# Interface mutations in a nanobody against a Bacteroidota TNase-like protein

The starting design is a nanobody (VHH) modelled against the strands and neighbouring loops of a TNase-like domain-containing protein from Bacteroidota, possibly a single domain of it. All structures and effects described here are computed predictions of the interface, not measurements.

Target sequence: MLAVWKWNNQQDSVNLKNETFTAKVIRIIDGDTMEVLYKNTPVKVRLAHIDCPEKRGSQPFGSNSKKALSDLCFGQDVVVYGEKYDRYHRLIATVRNNKKQIVNQEMIRQGMAWHFKKYSTDPIYASLELQARKNKIGLWKDPNPIPPWQWRKPKFRNALIR

Starting nanobody: QVQLQESGGGLVQPGGSLRLSCAASGFTVDDYTMGWFRQAPGKEREFVAASLWFVRKTNYADSVKGRFTISTDNAKNTVYLQMNSLNSGDTAVYYCAALKPTSIRRFRPGNIDYWGQGTQVTVSS

Computed backbone of the complex, before any changes:
């Protein structure tokens, strides 16, 4: 009995790379990061293709992006396609909500995220960002928005403080 | 009720082309991993191609890569397999398959939720 119990608990550790699964969204961390509950195990999910304004750096629209992600999927059972893990052990993934919306794309469409061109050449995401920019939706109401990847640079943040 | 109905099979010369269709009813194809398997006489059912629409990912068996293309038409709720440069090794019954992503299950015959009845493809001179 103890050996069977020990083996069953070890089998709960699953590699989700290249897997499609359903899981409940139990926590929103920021606009591009959430936790889902898969078989009683929390999994940290980083939305693929997008980069959201930083909540933790007080970047403008960081709180708006977090709220938008929460409205799209918090508390739902979502379909997740896990592409790979990053070096922080987050599952880089595409998420579809219970309205069959692709959450990653909705974040772009609502002007709450950037298409992360360093890591994504997907033409649908490029097109969605272009449309949000053209229509000045969400963060694109700012005529000179700062991308999150530039906001993270210490040299840039020091220049803004001045 | 759920139904998958294949069509477009037939006899074709080597180097020729065929387009298989799989019309789905009772569910929407964009909710499932849709794909194709094939079975030659005396052989096990083998993977050919799969598509997961919402991430726009497609996978192919090495033996068909570059020659076969899987696609979907969501308006017609139909999955296609375009088969080009056919050879005698492609002779088989082709089956449409659907797998719902309710848990981690690979696209393999033992995991498939729904099968079509199959359509015969014969490549002969």
């Amino acid at each position: 009995m103890l050996a069977v119990w020990k083996w069953n608990n070890q089998q709960d550790s699953v590699n989700l790379k290249n897997e499609t699964f359903t899981a409940k969204v139990i926590r929103i961390i920021d606009g591009d990061t959430m936790e889902v509950l898969y078989k009683n195990t929390p999994v940290k999910v980083r939305l693929a293709h997008i980069d959201c304004p930083e909540k933790r750096g007080s970047q403008p629209f960081g709180s708006n992006s977090k709220k938008a992600l929460s409205d799209l999927c918090f508390g739902q059972d979502v379909v997740v396609y896990g592409e790979k893990y990053d070096r922080y052990h987050r599952l880089i993934a595409t998420v579809r909500n219970n309205k069959k919306q692709i959450v990653n794309q909705e974040m772009i469409r609502q002007g709450m995220a950037w298409h992360f061109k360093k890591y994504s050449t997907d033409p649908i995401y490029a097109s969605l960002e272009l449309q949000a920019r053209k229509n000045k939706i969400g963060l694109w109401k700012d005529p000179n928005p700062i991308p999150p990847w530039q906001w993270r640079k210490p040299k840039f943040r020091n220049a803004l403080i001045r | 009720q759920v139904q998958l109905q294949e069509s477009g099979g037939g006899l074709v010369q080597p180097g020729g082309s065929l387009r298989l269709s799989c019309a789905a009813s009772g569910f929407t194809v964009d909710d499932y991993t849709m794909g194709w398997f094939r079975q030659a006489p005396g052989k096990e059912r083998e993977f050919v191609a799969a598509s997961l629409w919402f991430v726009r990912k497609t996978n192919y068996a090495d033996s068909v890569k570059g020659r076969f293309t899987i696609s979907t038409d969501n308006a017609k709720n139909t999955v296609y397999l375009q088969m080009n440069s056919l050879n005698s090794g492609d002779t088989a019954v082709y089956y449409c398959a659907a797998l719902k992503p309710t848990s981690i299950r690979r696209f393999r015959p033992g995991n498939i939720d729904y099968w079509g009845q199959g359509t015969q493809v014969t490549v002969s001179s």

Numbering is sequential along each chain and follows no antibody scheme. In CDR1, Asp30 makes a backbone hydrogen bond to target Arg96, and Asp31 forms salt bridges with target Arg96 and Lys100. CDR2 residues Leu52, Phe54, Val55 and Lys57 gather around target Tyr81, while Arg56 rests against target Ile124. CDR3 meets target Thr20 through Pro101, and target Glu19 through Ile104 and Arg106. Each mutant is built on and compared with the template, the best design so far.

## 1. Lys57 and Arg106

When lysine 57 to threonine and arginine 106 to tryptophan enter the binder, predicted affinity falls sharply. The mutant has no reliable placement on the target. Threonine may be too short to replace Lys57 against target Tyr81, and tryptophan lacks the charge that pairs Arg106 with target Glu19. Either could be responsible.

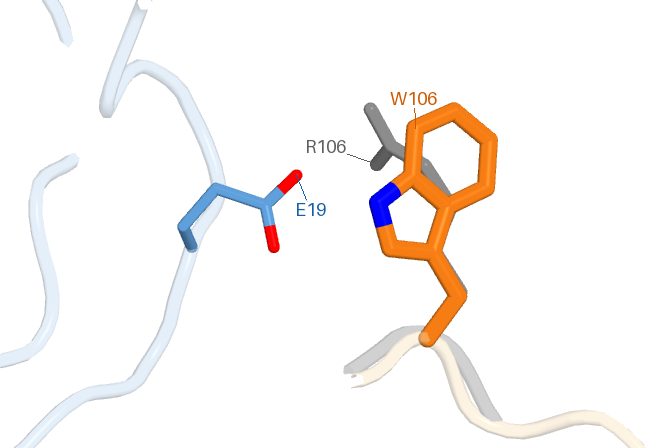
Arginine 106 to tryptophan near target Glu19, laid onto the template's pose, with the old side chain gray, the new one orange and target residues blue. Each close-up shows one of several predicted models, with close polar atoms joined by dashes; the description keeps to bonds found in a majority of the models.

## 2. Asp31 and Leu52

Aspartate 31 to isoleucine with leucine 52 to arginine marks a steep decline in predicted affinity. The pose becomes uncertain. Isoleucine cannot keep the salt bridges to target Arg96 and Lys100, and arginine brings a long, charged chain to where leucine lies against target Thr20 and Tyr81.

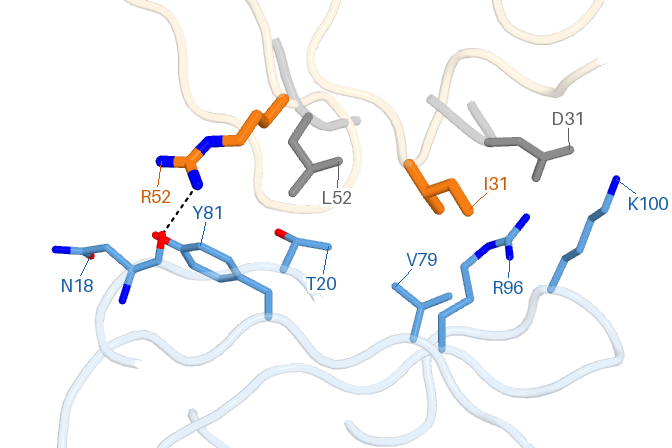
Aspartate 31 to isoleucine and leucine 52 to arginine, with target Thr20, Tyr81, Arg96 and Lys100.

## 3. Asp30 and Asp31

Grafting aspartate 30 to glutamate and aspartate 31 to tryptophan onto the template greatly loosens its predicted grip. No dependable pose emerges. Glutamate keeps the charge at the position hydrogen-bonded to target Arg96, whereas tryptophan removes the acid facing Arg96 and Lys100. That loss is the likelier cause, though it is not isolated.

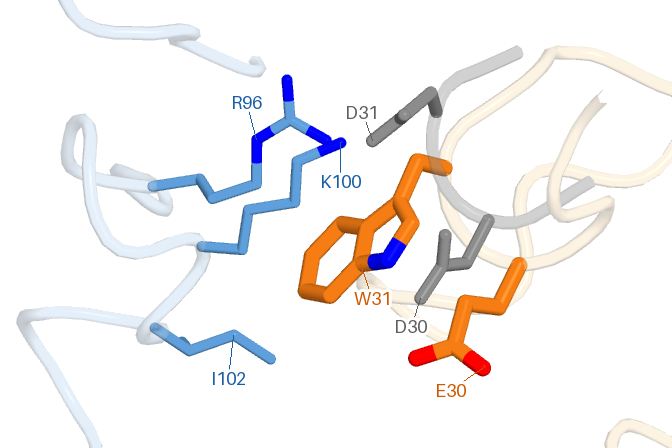
Aspartate 30 to glutamate and aspartate 31 to tryptophan, with target Arg96, Lys100 and Ile102.

## 4. Leu52 and Thr102

With leucine 52 to glutamine and threonine 102 to methionine, predicted affinity falls. Gln52 trades packing on target Thr20 and Tyr81 for a hydrogen bond to Thr20. Position 102, which only grazed target Thr22, now lies against Thr20 and makes backbone hydrogen bonds with it.

Binder Ser103 and Arg105 gain polar contacts with target Glu19, but binder Ile104 leaves target Leu16, Glu19 and Tyr38. The new bonds apparently do not repay the lost packing.

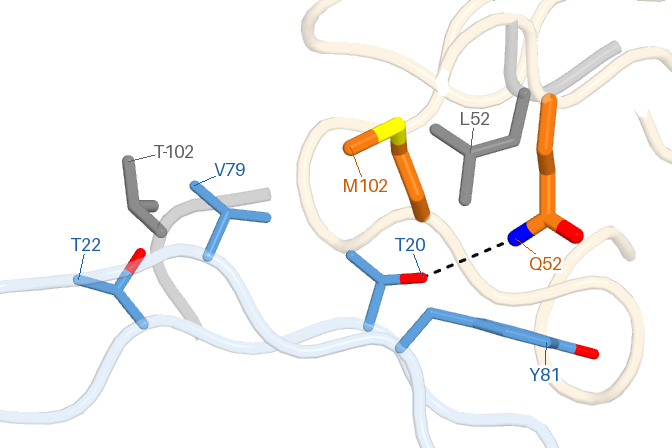
Leucine 52 to glutamine and threonine 102 to methionine, with target Thr20, Thr22, Val79 and Tyr81.

## 5. Thr28 and Val55

Threonine 28 to isoleucine with valine 55 to methionine registers a large drop in predicted affinity. The complex cannot be modelled with confidence. Thr28 only brushes target Lys100, but Val55 sits against target Tyr81 and Thr94, where a longer, flexible methionine may fit poorly.

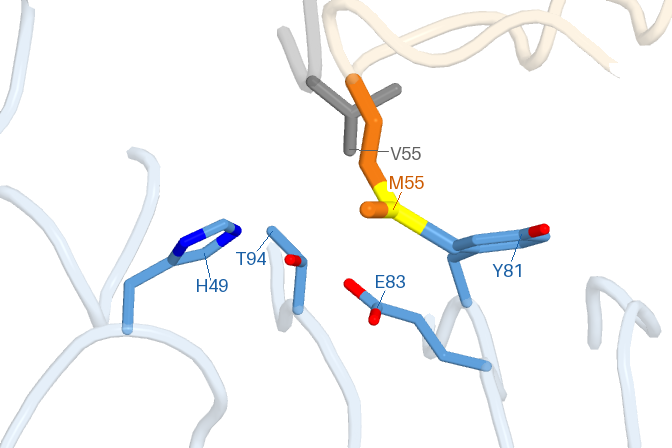
Valine 55 to methionine, with target His49, Tyr81, Glu83 and Thr94.

## 6. Val55 and Ile104

Introducing valine 55 to isoleucine and isoleucine 104 to asparagine loosens the template's predicted hold. The pose is again unreliable. The extra carbon at 55 may crowd target Tyr81 and Thr94, and polar asparagine may be a poor substitute for Ile104 against target Leu16, Glu19 and Tyr38.

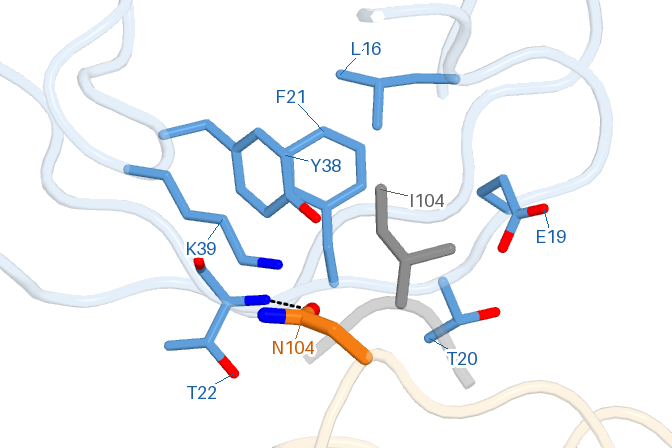
Isoleucine 104 to asparagine, with target Leu16, Glu19, Tyr38 and nearby residues.

## 7. Phe54 and Lys57

When the binder carries phenylalanine 54 to valine and lysine 57 to glutamate, predicted affinity falls steeply. No convincing placement remains. The Phe54 ring spans target Val79, Tyr81, Thr94, Arg96 and Ile102, a surface valine is probably too small to cover. Glutamate also shortens the side chain beside target Tyr81 and reverses its charge.

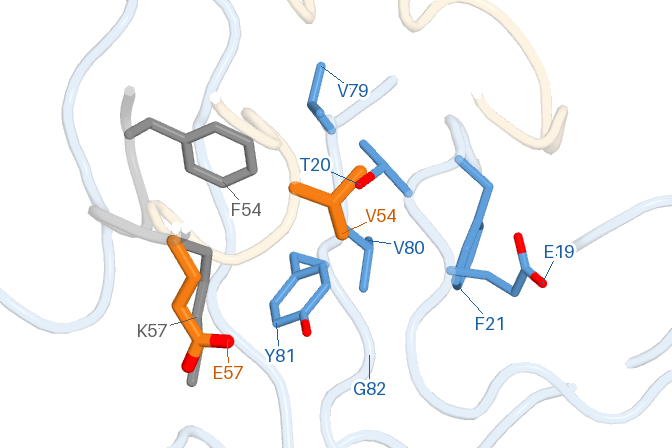
Phenylalanine 54 to valine and lysine 57 to glutamate, laid onto the template's pose, with target Thr20, Val79 and Tyr81.

## 8. Phe54 and Arg56

Phenylalanine 54 to tyrosine with arginine 56 to valine brings a large decline in computed affinity. The binder's position is poorly defined. Tyrosine keeps the ring but adds a hydroxyl that may find no room or partner, while valine probably lacks arginine's reach to target Ile124.

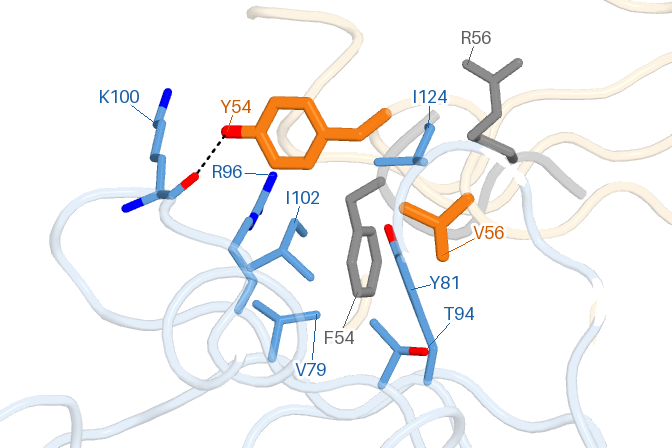
Phenylalanine 54 to tyrosine and arginine 56 to valine, with target Val79, Tyr81, Thr94, Arg96 and Ile124.

## 9. Pro101 and Ile104

Grafting proline 101 to leucine and isoleucine 104 to proline onto the template improves its predicted grip. Leu101 keeps proline's contact with target Thr20 and extends to target Val79. Pro104 has no stable contact, giving up target Leu16, Glu19 and Tyr38. Binder Thr102 settles against target Phe21 and Val79, while binder Leu52 loses Thr20.

Moving the proline plausibly reshapes CDR3 to lie better along the target's strands, though neither mutation can be credited alone. This mutant becomes the template.

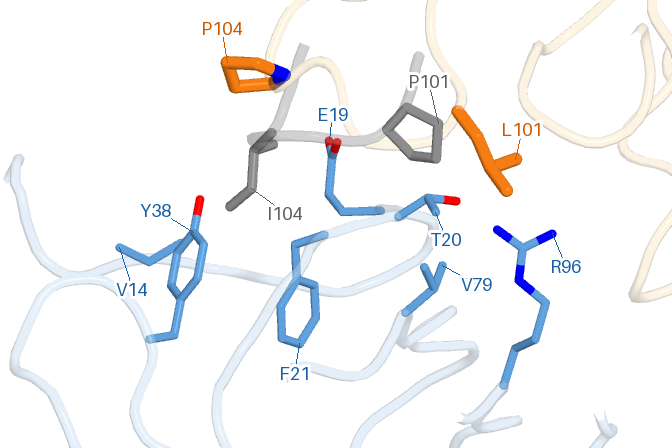
Proline 101 to leucine and isoleucine 104 to proline, with target Glu19, Thr20, Phe21, Tyr38 and Val79.

## 10. Thr28 and Ser103

With threonine 28 to serine and serine 103 to glutamate, predicted affinity rises. Position 28 still only skims target Lys100. Ser103 scarcely met target Thr20, but Glu103 lies against target Lys39 and forms a salt bridge with it.

Binder Leu101 and Thr102 gain backbone hydrogen bonds with target Thr22, and binder Pro104 reaches target Glu19, although Thr102 leaves target Phe21 and Val79. The charge pair and backbone bonding may together explain the gain. Both mutations are carried forward.

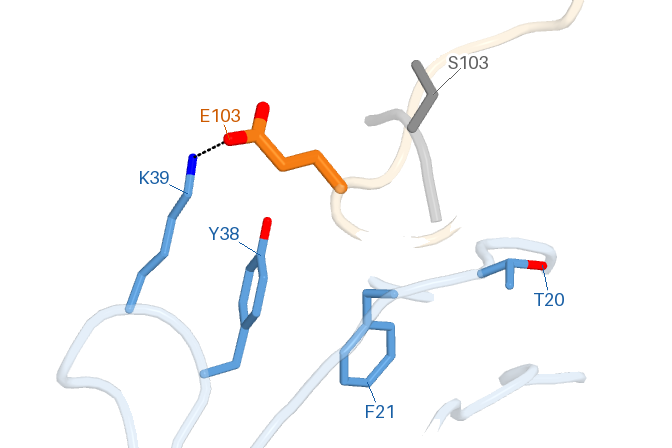
Serine 103 to glutamate, with target Thr20, Phe21, Tyr38 and Lys39.

## 11. Leu101

Leucine 101 to phenylalanine shows no clear departure from the template in predicted affinity. The ring covers target Thr20 and Val79 as leucine does, but binder positions 101 and 102 lose their backbone hydrogen bonds with target Thr22. New contacts from binder Phe54 to target Thr20 and binder Pro104 to target Phe21 may compensate. Leu101 stays.

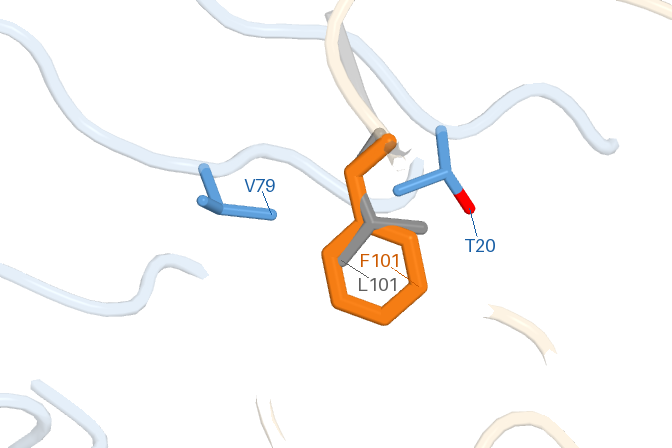
Leucine 101 to phenylalanine, with target Thr20 and Val79.

## 12. Leu52

Placing leucine 52 to asparagine on the template greatly weakens its predicted grip. In the current template, Leu52 again lies against both target Thr20 and Tyr81. Asparagine replaces this with a hydrogen bond to Thr20, and binder Pro104 gains target Phe21. This single mutation suggests that nonpolar packing at 52 is worth more than the hydrogen bond, consistent with the glutamine mutant.

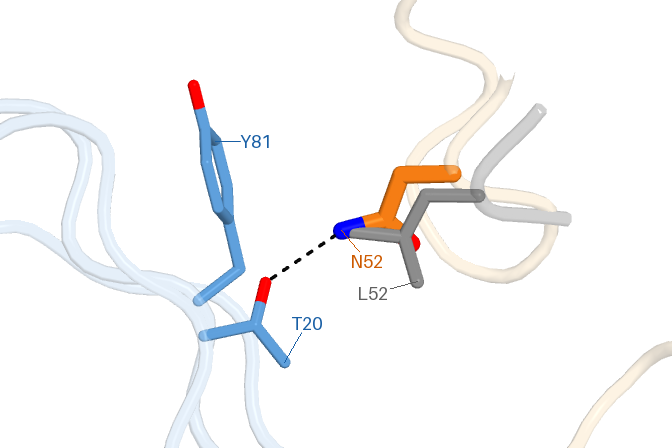
Leucine 52 to asparagine, with target Thr20 and Tyr81.

## 13. Leu52 and Arg105

When leucine 52 to tyrosine and arginine 105 to lysine are introduced, predicted affinity falls sharply. Tyr52 loses target Tyr81 and hardly reaches target Thr20, while position 105 stays in marginal contact with target Glu19. The larger ring probably fails to fit where leucine sits, although lysine may contribute.

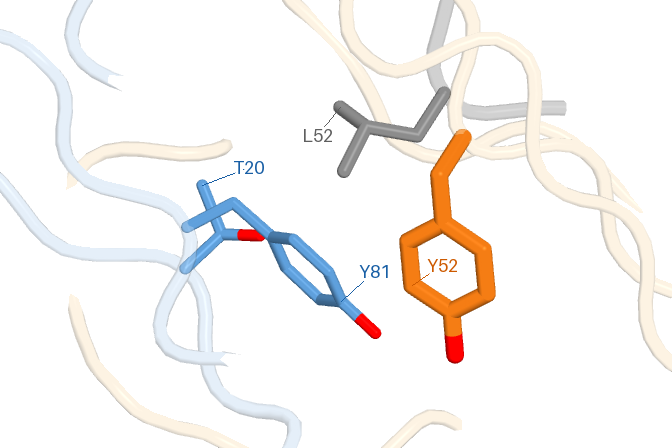
Leucine 52 to tyrosine, with target Thr20 and Tyr81.

## 14. Lys57

Lysine 57 to glycine marks a decline in predicted affinity. Lysine lies along target Tyr81, whereas glycine keeps no steady contact. The long chain probably helps by covering the aromatic ring, and glycine may also make the loop more flexible.

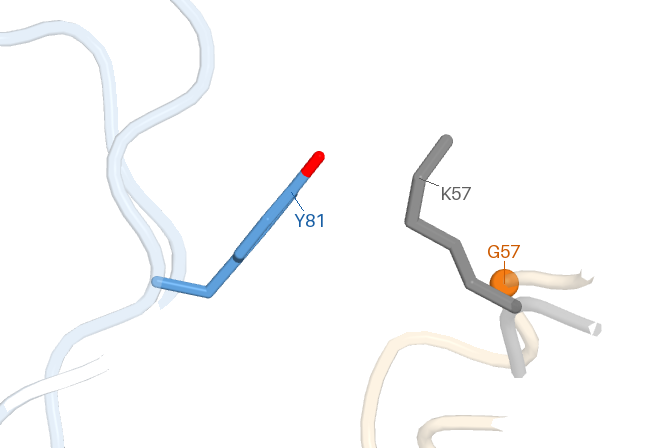
Lysine 57 to glycine, with target Tyr81.

## 15. Leu52

Grafting leucine 52 to isoleucine onto the template tightens its predicted grip. Ile52 contacts the same target residues, Thr20 and Tyr81, so its own contacts do not explain the gain. Binder Leu101 exchanges a hydrogen bond to target Thr22 for backbone hydrogen bonds with target Thr20 and Phe21, suggesting that the different branching lets CDR3 seat better. The mutation is kept.

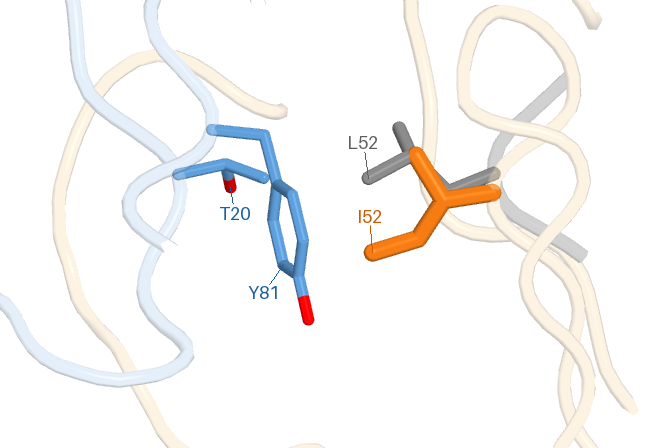
Leucine 52 to isoleucine, with target Thr20 and Tyr81.

## The resulting design and the target's preferences

Best design: QVQLQESGGGLVQPGGSLRLSCAASGFSVDDYTMGWFRQAPGKEREFVAASIWFVRKTNYADSVKGRFTISTDNAKNTVYLQMNSLNSGDTAVYYCAALKLTEPRRFRPGNIDYWGQGTQVTVSS

Mutant 15 is the best overall, carrying Ser28, Ile52, Leu101, Glu103 and Pro104. Its predicted affinity is far better than the starting design's, and its interface is modelled with moderate confidence.

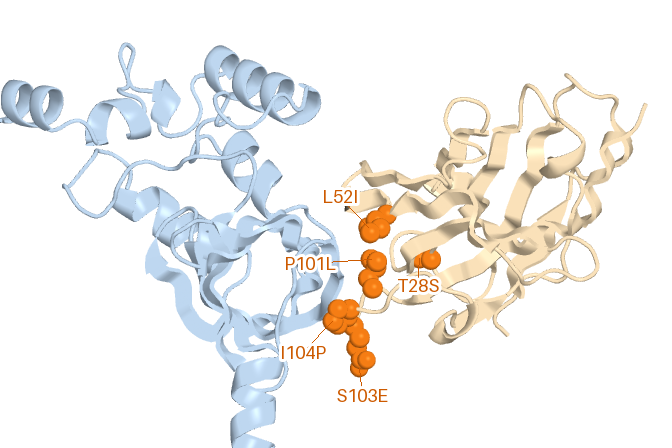
The final complex, with the target pale blue, the binder pale orange and side chains that differ from the start as orange spheres.

The predictions favor a branched aliphatic residue at binder position 52, preferably isoleucine, against target Thr20 and Tyr81, and a long lysine at 57 along Tyr81. They also favor retaining Phe54 and Val55 on the target's strands, Arg56 by target Asp122 and Ile124, and Asp30 and Asp31 facing target Arg96 and Lys100, although these positions were only changed in double mutants.

In CDR3, the models favor leucine, or about equally phenylalanine, at 101 over target Thr20 and Val79, backbone pairing with target Thr20 through Thr22, and Pro104 against target Glu19 and Tyr38. Glu103 accompanies a predicted gain, but its salt bridge to target Lys39 is not among the final contacts. The predictions argue against polar or aromatic residues at 52, shortening Lys57 and, less directly, altering Phe54 or Val55 or removing the acid at 31.